The target is the flagellar assembly factor FliW from Desulfuromonadia.

Target sequence: MKVTTTRFGELDIEEGKVIHMPEGMLGFVEKRFILLTPENLGPFCWLQAVDNPDLAFVVADAKNCAPGYTFALTAEECRALELSERSEAIFLLVVTMAPEPGDITVNLRGPIVLNPERLIARQIVIEGEKYTTRHPFFETSEKKQSGLQRLERQPEKSVPPAG

Starting binder: GVNFPVKEILRGLVFKPGDVRNVSLPRFRRKVREVIEELIRRQEPDLSEKELRLLAEVASQNVQILLEISPEVLRRFAAEQ

Co-folded model of the target and the binder:
């Protein structure tokens, strides 16, 4: 299928890769999305709306930036996502990009829960005060690293060191 | 979690062009949150302030992120009124 995007032009996407969000992203009506990595962005992907060329979010897998991140899904949420006891859900976190790596944040309060077998997802809101919407993506020690170490990079880090 | 049809509440959210051209980014973010909170309060008057705050926090961030990435989207979002 052909998907028009303002950021990436026209793309030819397999229909079997479309992610369905029956409730959409909070605040938006679009229900069909695709994950794009048009350039090597390391841990970051674009969640692009199929039906709106202008609508896309930067997302990251919670396994890559929030160890110990955990919460319970309600019975209704599990049913809507067609998750069973043996299902393995993927948690995508919406990223706020910034010019300095130390200012990049993720939304721990509003994860996108994806059933990768069914390609159904929902953005949920976690209750309580445990999680914030602007959690730093990188550790504080990484933010303190000056441009003086621009010659040595950590291979497992996907964002270039601040120079 | 709480499941509300927040996207229908936010349909027709309006930003006048002057509101966004002359306002700093922190002030713009605050206005987006305030508009979203008011829309939710009007359409779901029985929500607790805690529930309203949680929904508005996530929904407003989605809108803020999109508008920060693309000035063209900001203009379209404002023009949908």
């Amino acid at each position: 299928m052909k998907v028009t995007t303002t950021r990436f032009g026209e793309l030819d996407i397999e229909e079997g890769k479309v992610i369905h969000m029956p409730e959409g992203m909070l605040g938006f009506v679009e229900k069909r999305f695709i994950l794009l990595t048009p350039e090597n962005l390391g841990p970051f992907c674009w969640l692009q709306a199929v039906d709106n060329p202008d609508l896309a979010f930067v997302v990251a897998d919670a396994k890559n930036c929030a160890p110990g991140y955990t919460f319970a899904l309600t019975a209704e949420e599990c049913r809507a996502l067609e998750l069973s006891e043996r299902s393995e859900a993927i948690f995508l976190l919406v990223v706020t990009m910034a010019p300095e790596p130390g200012d990049i944040t993720v939304n721990l309060r509003g994860p996108i829960v994806l059933n990768p077998e069914r390609l159904i997802a929902r953005q949920i809101v976690i209750e309580g005060e445990k999680y914030t919407t602007r959690h730093p993506f990188f550790e504080t020690s990484e933010k303190k690293q000056s441009g003086l170490q621009r010659l040595e990079r950590q291979p497992e880090k996907s964002v270039p060191p601040a120079g | 979690g709480v499941n509300f049809p927040v996207k229908e509440i936010l349909r027709g959210l309006v930003f006048k062009p002057g509101d966004v051209r002359n306002v700093s980014l922190p002030r713009f973010r605050r206005k987006v949150r305030e508009v979203i909170e008011e829309l939710i309060r009007r359409q779901e008057p029985d929500l607790s302030e805690k529930e309203l705050r949680l929904l508005a926090e996530v929904a407003s961030q989605n809108v803020q992120i999109l508008l920060e990435i693309s000035p063209e989207v900001l203009r379209r979002f404002a023009a949908e009124q």

Every structure here, and every verdict on whether binding rises, falls or holds, is computed rather than measured.

We begin with Arg29→Tyr and Glu57→Ala in the binder. Arg29, on helix 2, sits near the like-charged target Arg134, while Glu57, on helix 3, forms a salt bridge with target Arg109 and touches Thr133. The predicted effect is negative, so the starting binder remains the parent, the design we compare against. The mutant cannot be placed reliably, but losing that salt bridge is a plausible cost.

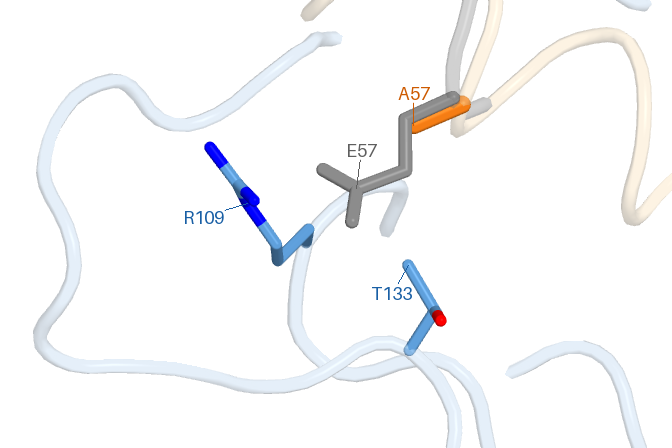
Glu57→Ala beside target Arg109 and Thr133, with the old side chain gray, the new one orange and target residues blue. Throughout, dashed lines are the polar contacts of just the one model drawn; the description keeps to bonds found in a majority of the models.

Now take Arg29→Lys with Ile65→Val. Arg29 faces target Arg134, and Ile65, on helix 3, grazes the target strand from Val94 to Thr96. Predicted affinity is about unchanged, and the parent stays. The binder shifts, settling valine against target Val94 and Thr96, while lysine presumably preserves the repulsion from Arg134.

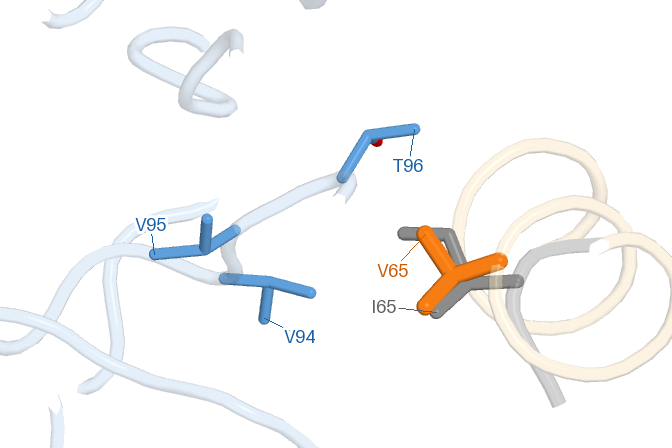
Ile65→Val beside target Val94, Val95 and Thr96.

Next come Arg53→Ala and Asn62→Met, both on helix 3. Arg53 has no lasting partner, but Asn62 hydrogen-bonds to the target's Leu26 backbone and Gln123, and rests against Phe57. Predicted affinity decreases, and we keep the parent. No dependable structure emerges, though methionine's side chain cannot replace those amide hydrogen bonds, which may explain the loss.

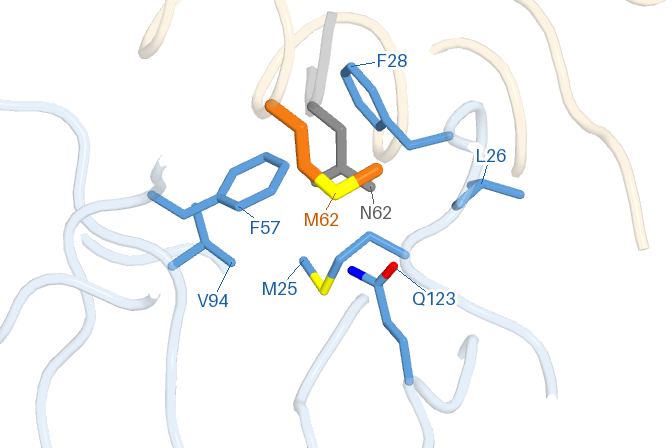
Asn62→Met among target residues including Leu26, Phe57 and Gln123.

Consider Phe15→Glu, at a binder loop position with no persistent target contact. Predicted affinity increases greatly, and this mutant becomes the parent. Glutamate does not engage the target either, but binder Asn3 gains hydrogen bonds to the backbone of target Glu23 and Phe28. The benefit seems indirect, perhaps through how the binder's N-terminal segment settles.

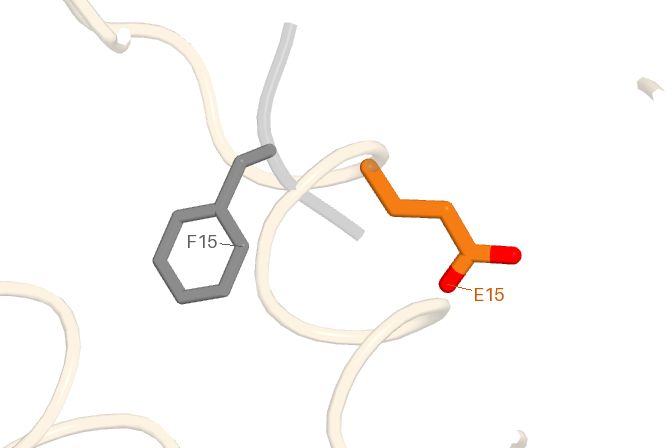
Phe15→Glu, with the old binder overlaid on the new pose and no target residue near enough to draw.

What about Arg29→Glu with Glu57→Tyr? Arg29 still neighbours target Arg134, and Glu57 pairs with target Arg109. The combination is predicted to be severely damaging and is dropped. Glu29 does form a salt bridge with target Arg134, but Tyr57 finds no stable partner, and binder Gln61 loses its bond to the target's Thr133 backbone. The new charge pair apparently cannot compensate.

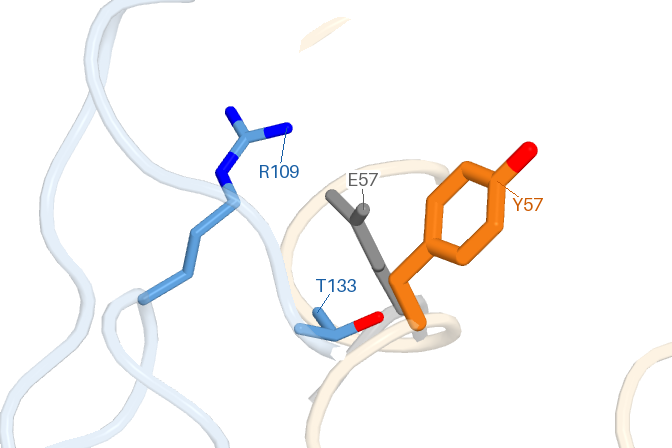
Glu57→Tyr with target Arg109 and Thr133.

Asn3→Ile changes the binder loop residue that hydrogen-bonds to the target backbone at Glu23, Gly27 and Phe28. Predicted affinity decreases sharply, so asparagine stays. We get no trustworthy placement, but this lone change suggests that the target loop needs a polar partner for its backbone, which a hydrocarbon side chain cannot be.

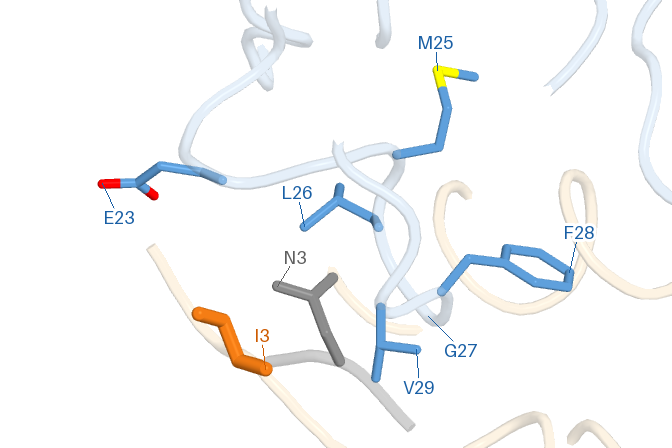
Asn3→Ile beside target residues including Glu23, Gly27 and Phe28.

Now we pair Glu57→Asp with Glu68→Val. Glu57 lies against target Thr133 and its salt-bridge partner Arg109, while Glu68 just reaches target Thr96. The predicted effect is strongly negative, and the parent stands. Aspartate keeps the salt bridge but loses the packing, and valine makes no lasting contact. Length may matter at position 57, though either change could be responsible.

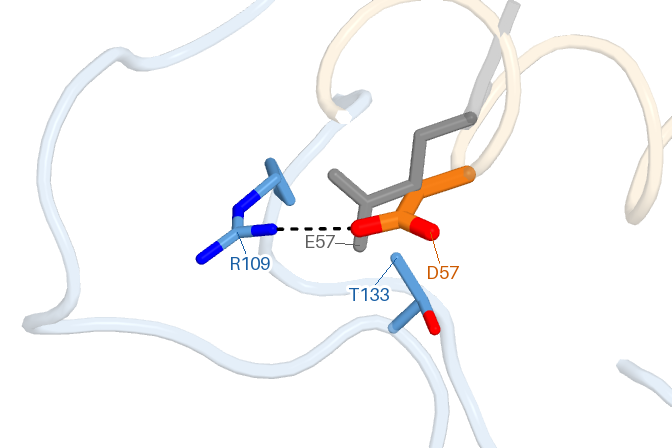
Glu57→Asp near target Arg109 and Thr133.

Take Ile36→Met with Ile65→Ala. Ile36, on helix 2, has no regular target partner, and Ile65 skims target Phe57 and Val94 through Thr96. This mutant is predicted to be highly advantageous, and both changes enter the parent. Met36 brushes target Gly27, and Ala65 keeps the same light contacts. Elsewhere, some contacts go, but binder Gln61 gains a hydrogen bond to target Thr96, and the binder's Ile69 backbone gains one to target Arg7. A smaller residue may let helix 3 seat better, but we cannot credit either change alone.

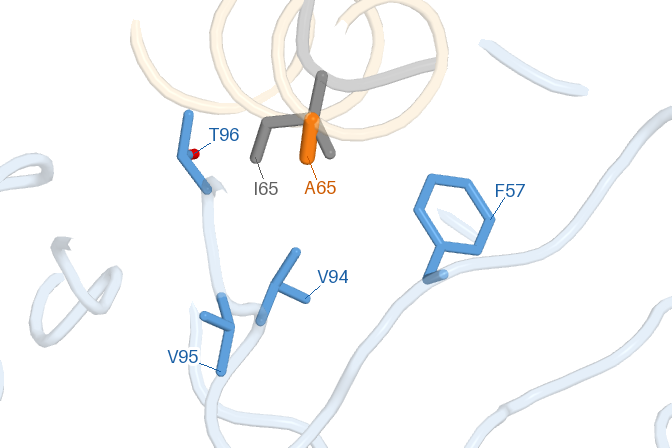
Ile65→Ala facing target Phe57, Val94, Val95 and Thr96.

On helix 1, Ile9→Tyr replaces a residue resting on target Phe28. Predicted affinity decreases, and isoleucine is retained. Tyrosine keeps that contact and adds a hydrogen bond to the target's Gly27 backbone, yet binder Phe4 loses its backbone bond with target Val29. The larger ring may disturb the neighbouring pairing.

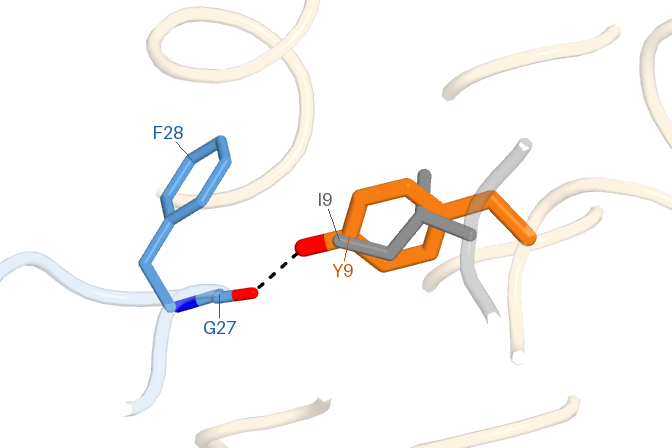
Ile9→Tyr with target Gly27 and Phe28.

Next are Val6→Leu and Gln43→Lys. Val6, on helix 1, also leans on target Phe28, whereas Gln43, on helix 2, has no consistent contact. The predicted effect is positive, giving us a new parent. Leu6 lightly touches target Phe28, Asn52 and Asp54, and Lys43 remains unengaged. Binder Asn3 and Asn62 gain packing against target Gly27 and Phe57, respectively, so a subtle repacking may be the reason.

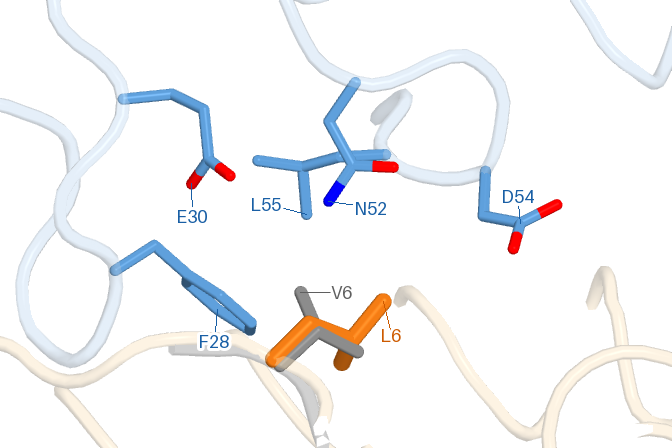
Val6→Leu among target residues including Phe28, Asn52 and Asp54.

Consider Phe4→Leu with Met36→Lys. The backbone of Phe4 hydrogen-bonds to that of target Gly27 and Val29, and Met36 grazes Gly27. Predicted affinity decreases steeply, and neither change is kept. The binder docks differently, with Leu4 against target Pro116 and Glu117 and Lys36 disengaged. Either original side chain may have supported the backbone pairing.

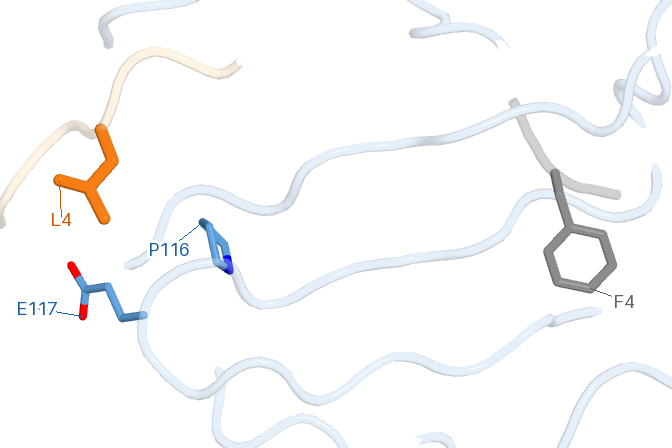
Phe4→Leu near target Pro116 and Glu117, with the old binder overlaid on the new pose.

Phe4→Val alters the same backbone-paired residue, alongside Glu68→His, where the parent now has a salt bridge to target Arg134. This is predicted to be very damaging, so the parent stays. In a shifted complex, His68 meets target Thr96, Val4 has no firm contact, and binder Asn3 loses its bonds to target Glu23 and Gly27. Both the loosened loop and the missing salt bridge could contribute.

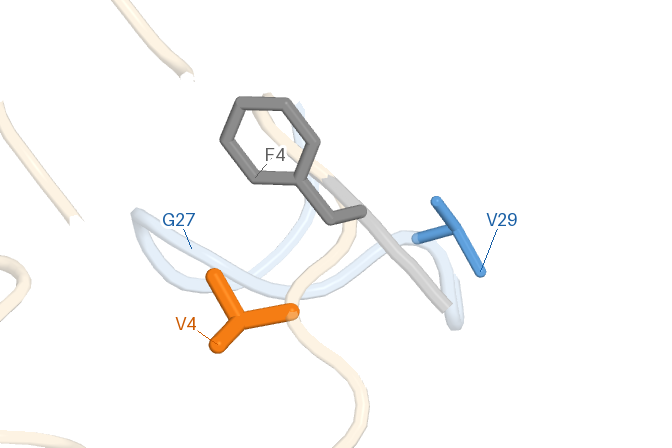
Phe4→Val beside target Gly27 and Val29.

Now try Pro5→Glu and Leu66→Phe. Pro5, in the N-terminal loop, skims target Val29, and Leu66, on helix 3, nestles against target Phe28 and Leu55. The pair is predicted to be tolerated, without displacing the parent. Phe66 additionally reaches target Asp54 and Phe57, but binder Asn62 loses its Phe57 contact. Glu5 presses on target Val29 while approaching the like-charged Glu30. Gains and costs may cancel.

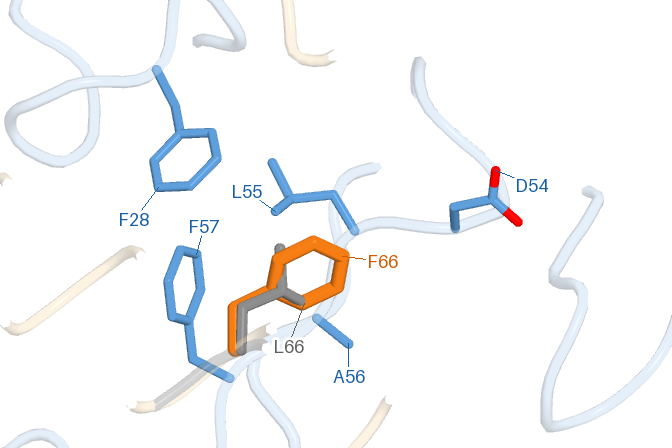
Leu66→Phe with target Phe28 and Asp54 through Phe57.

What about Leu54→Tyr with Arg76→His? Leu54, on helix 3, contacts target Val125 and Glu127, and Arg76, on helix 4, forms a salt bridge with target Asp54. The predicted effect is heavily negative, and we discard both. The binder adopts another orientation, with Tyr54 on target Thr133 and His76 on target Pro101 and Phe138. Shorter and mostly neutral, histidine may surrender an anchor, although tyrosine's bulk could also matter.

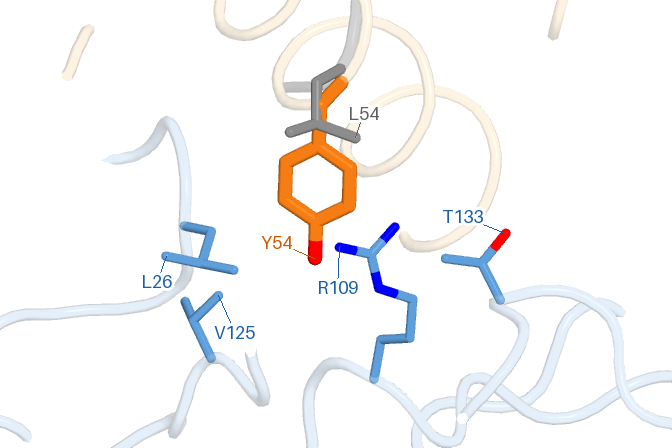
Leu54→Tyr with target Leu26, Arg109, Val125 and Thr133, the old binder overlaid on the new pose.

Next we combine Leu6→Ile and Leu66→Lys. Leu6 only brushes target Phe28, Asn52 and Asp54, while Leu66 sits against Phe28 and Leu55. Predicted affinity decreases greatly, leaving the parent in place. Ile6 rests on target Phe28. Lys66 hydrogen-bonds to the target's Asp54 backbone, but leaves Phe28 and lies near the positive Arg7. A charge in this hydrophobic patch is the likelier culprit.

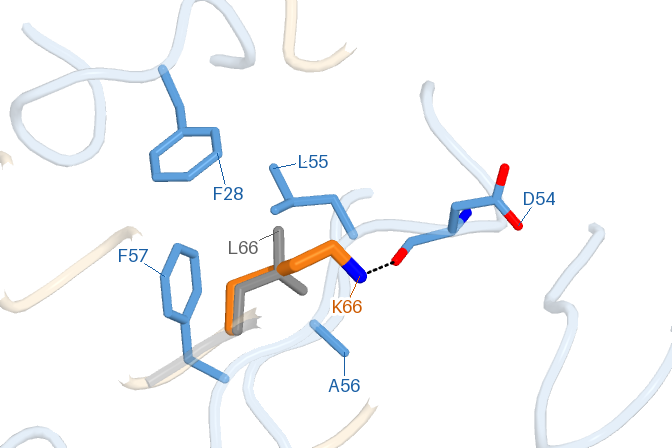
Leu66→Lys with target Phe28 and Asp54 through Phe57.

Leu55→Val and Ala65→Thr change two light contacts on helix 3, the former with target Leu26 and Val125, the latter with target Val94 through Thr96. Predicted affinity holds about level, and we keep the parent. Val55 still grazes target Leu26. Thr65 hydrogen-bonds to target Thr96 as binder Gln61 loses its own bond there, which looks like an even trade.

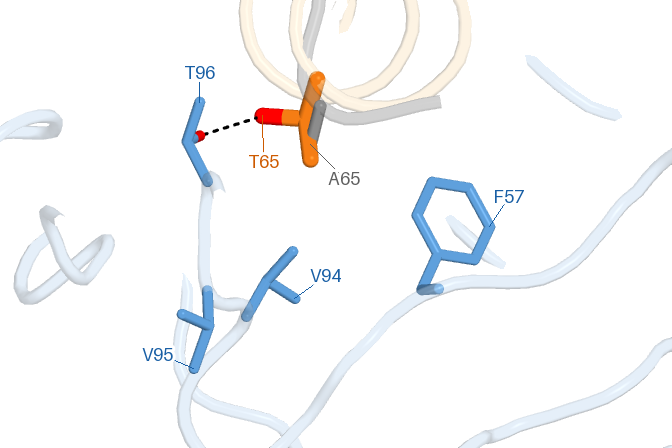
Ala65→Thr facing target Phe57, Val94, Val95 and Thr96.

Take Leu54→Glu with Ile69→Gln. Leu54 touches target Val125 and Glu127, while Ile69, ending helix 3, touches target Trp46 and Met97 and bonds through its backbone to Arg7. This mutant is predicted to be tolerated, but is not carried forward. Gln69 keeps the Trp46 contact and hydrogen-bonds to the target's Ala56 backbone. With added packing elsewhere, that may offset repulsion between Glu54 and target Glu127.

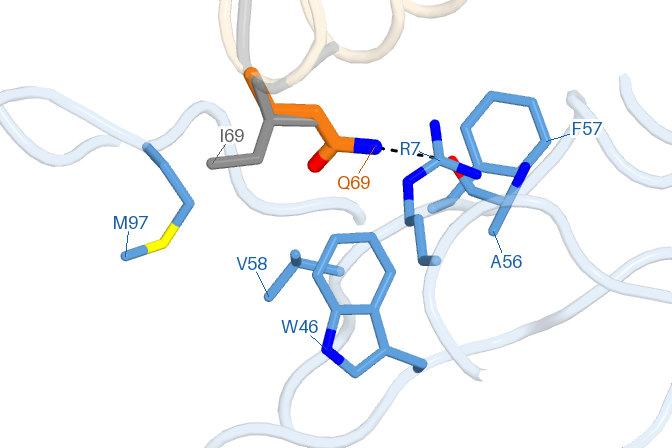
Ile69→Gln among target residues including Arg7, Trp46, Ala56 and Met97.

The best design overall carries Val6→Leu, Phe15→Glu, Ile36→Met, Gln43→Lys and Ile65→Ala, and its predicted binding is far better than that of the start.

Its sequence: GVNFPLKEILRGLVEKPGDVRNVSLPRFRRKVREVMEELIRRKEPDLSEKELRLLAEVASQNVQALLEISPEVLRRFAAEQ

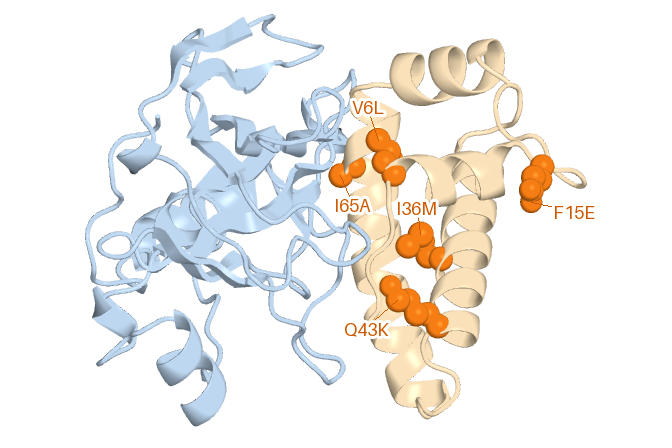
The whole final complex, with the target pale blue, the binder pale orange and side chains that differ from the start as orange spheres.

So what does FliW want? The predictions favor a binder that holds the target loop from Glu23 to Val29, using backbone hydrogen bonds from binder Val2 and Phe4, the amide of Asn3, and hydrophobic side chains at positions 9, 63 and 66 around target Phe28. Along helix 3, they favor hydrogen-bonding amides at 61 and 62 and, probably, a small residue at 65. The preferred design also matches charges, pairing binder Glu57, Glu68 and Arg76 with target Arg109, Arg134 and Asp54, respectively, although none of these was changed alone. Away from the interface, glutamate is strongly preferred to phenylalanine at binder position 15.

Binder positions 5, 54, 55 and 69 appear to allow some variety. The predictions argue against isoleucine at 3 and tyrosine at 9 and, on the less certain evidence of paired changes, against replacing Phe4 or Asn62, disturbing the salt-bridging residues, or putting a positive charge at 66.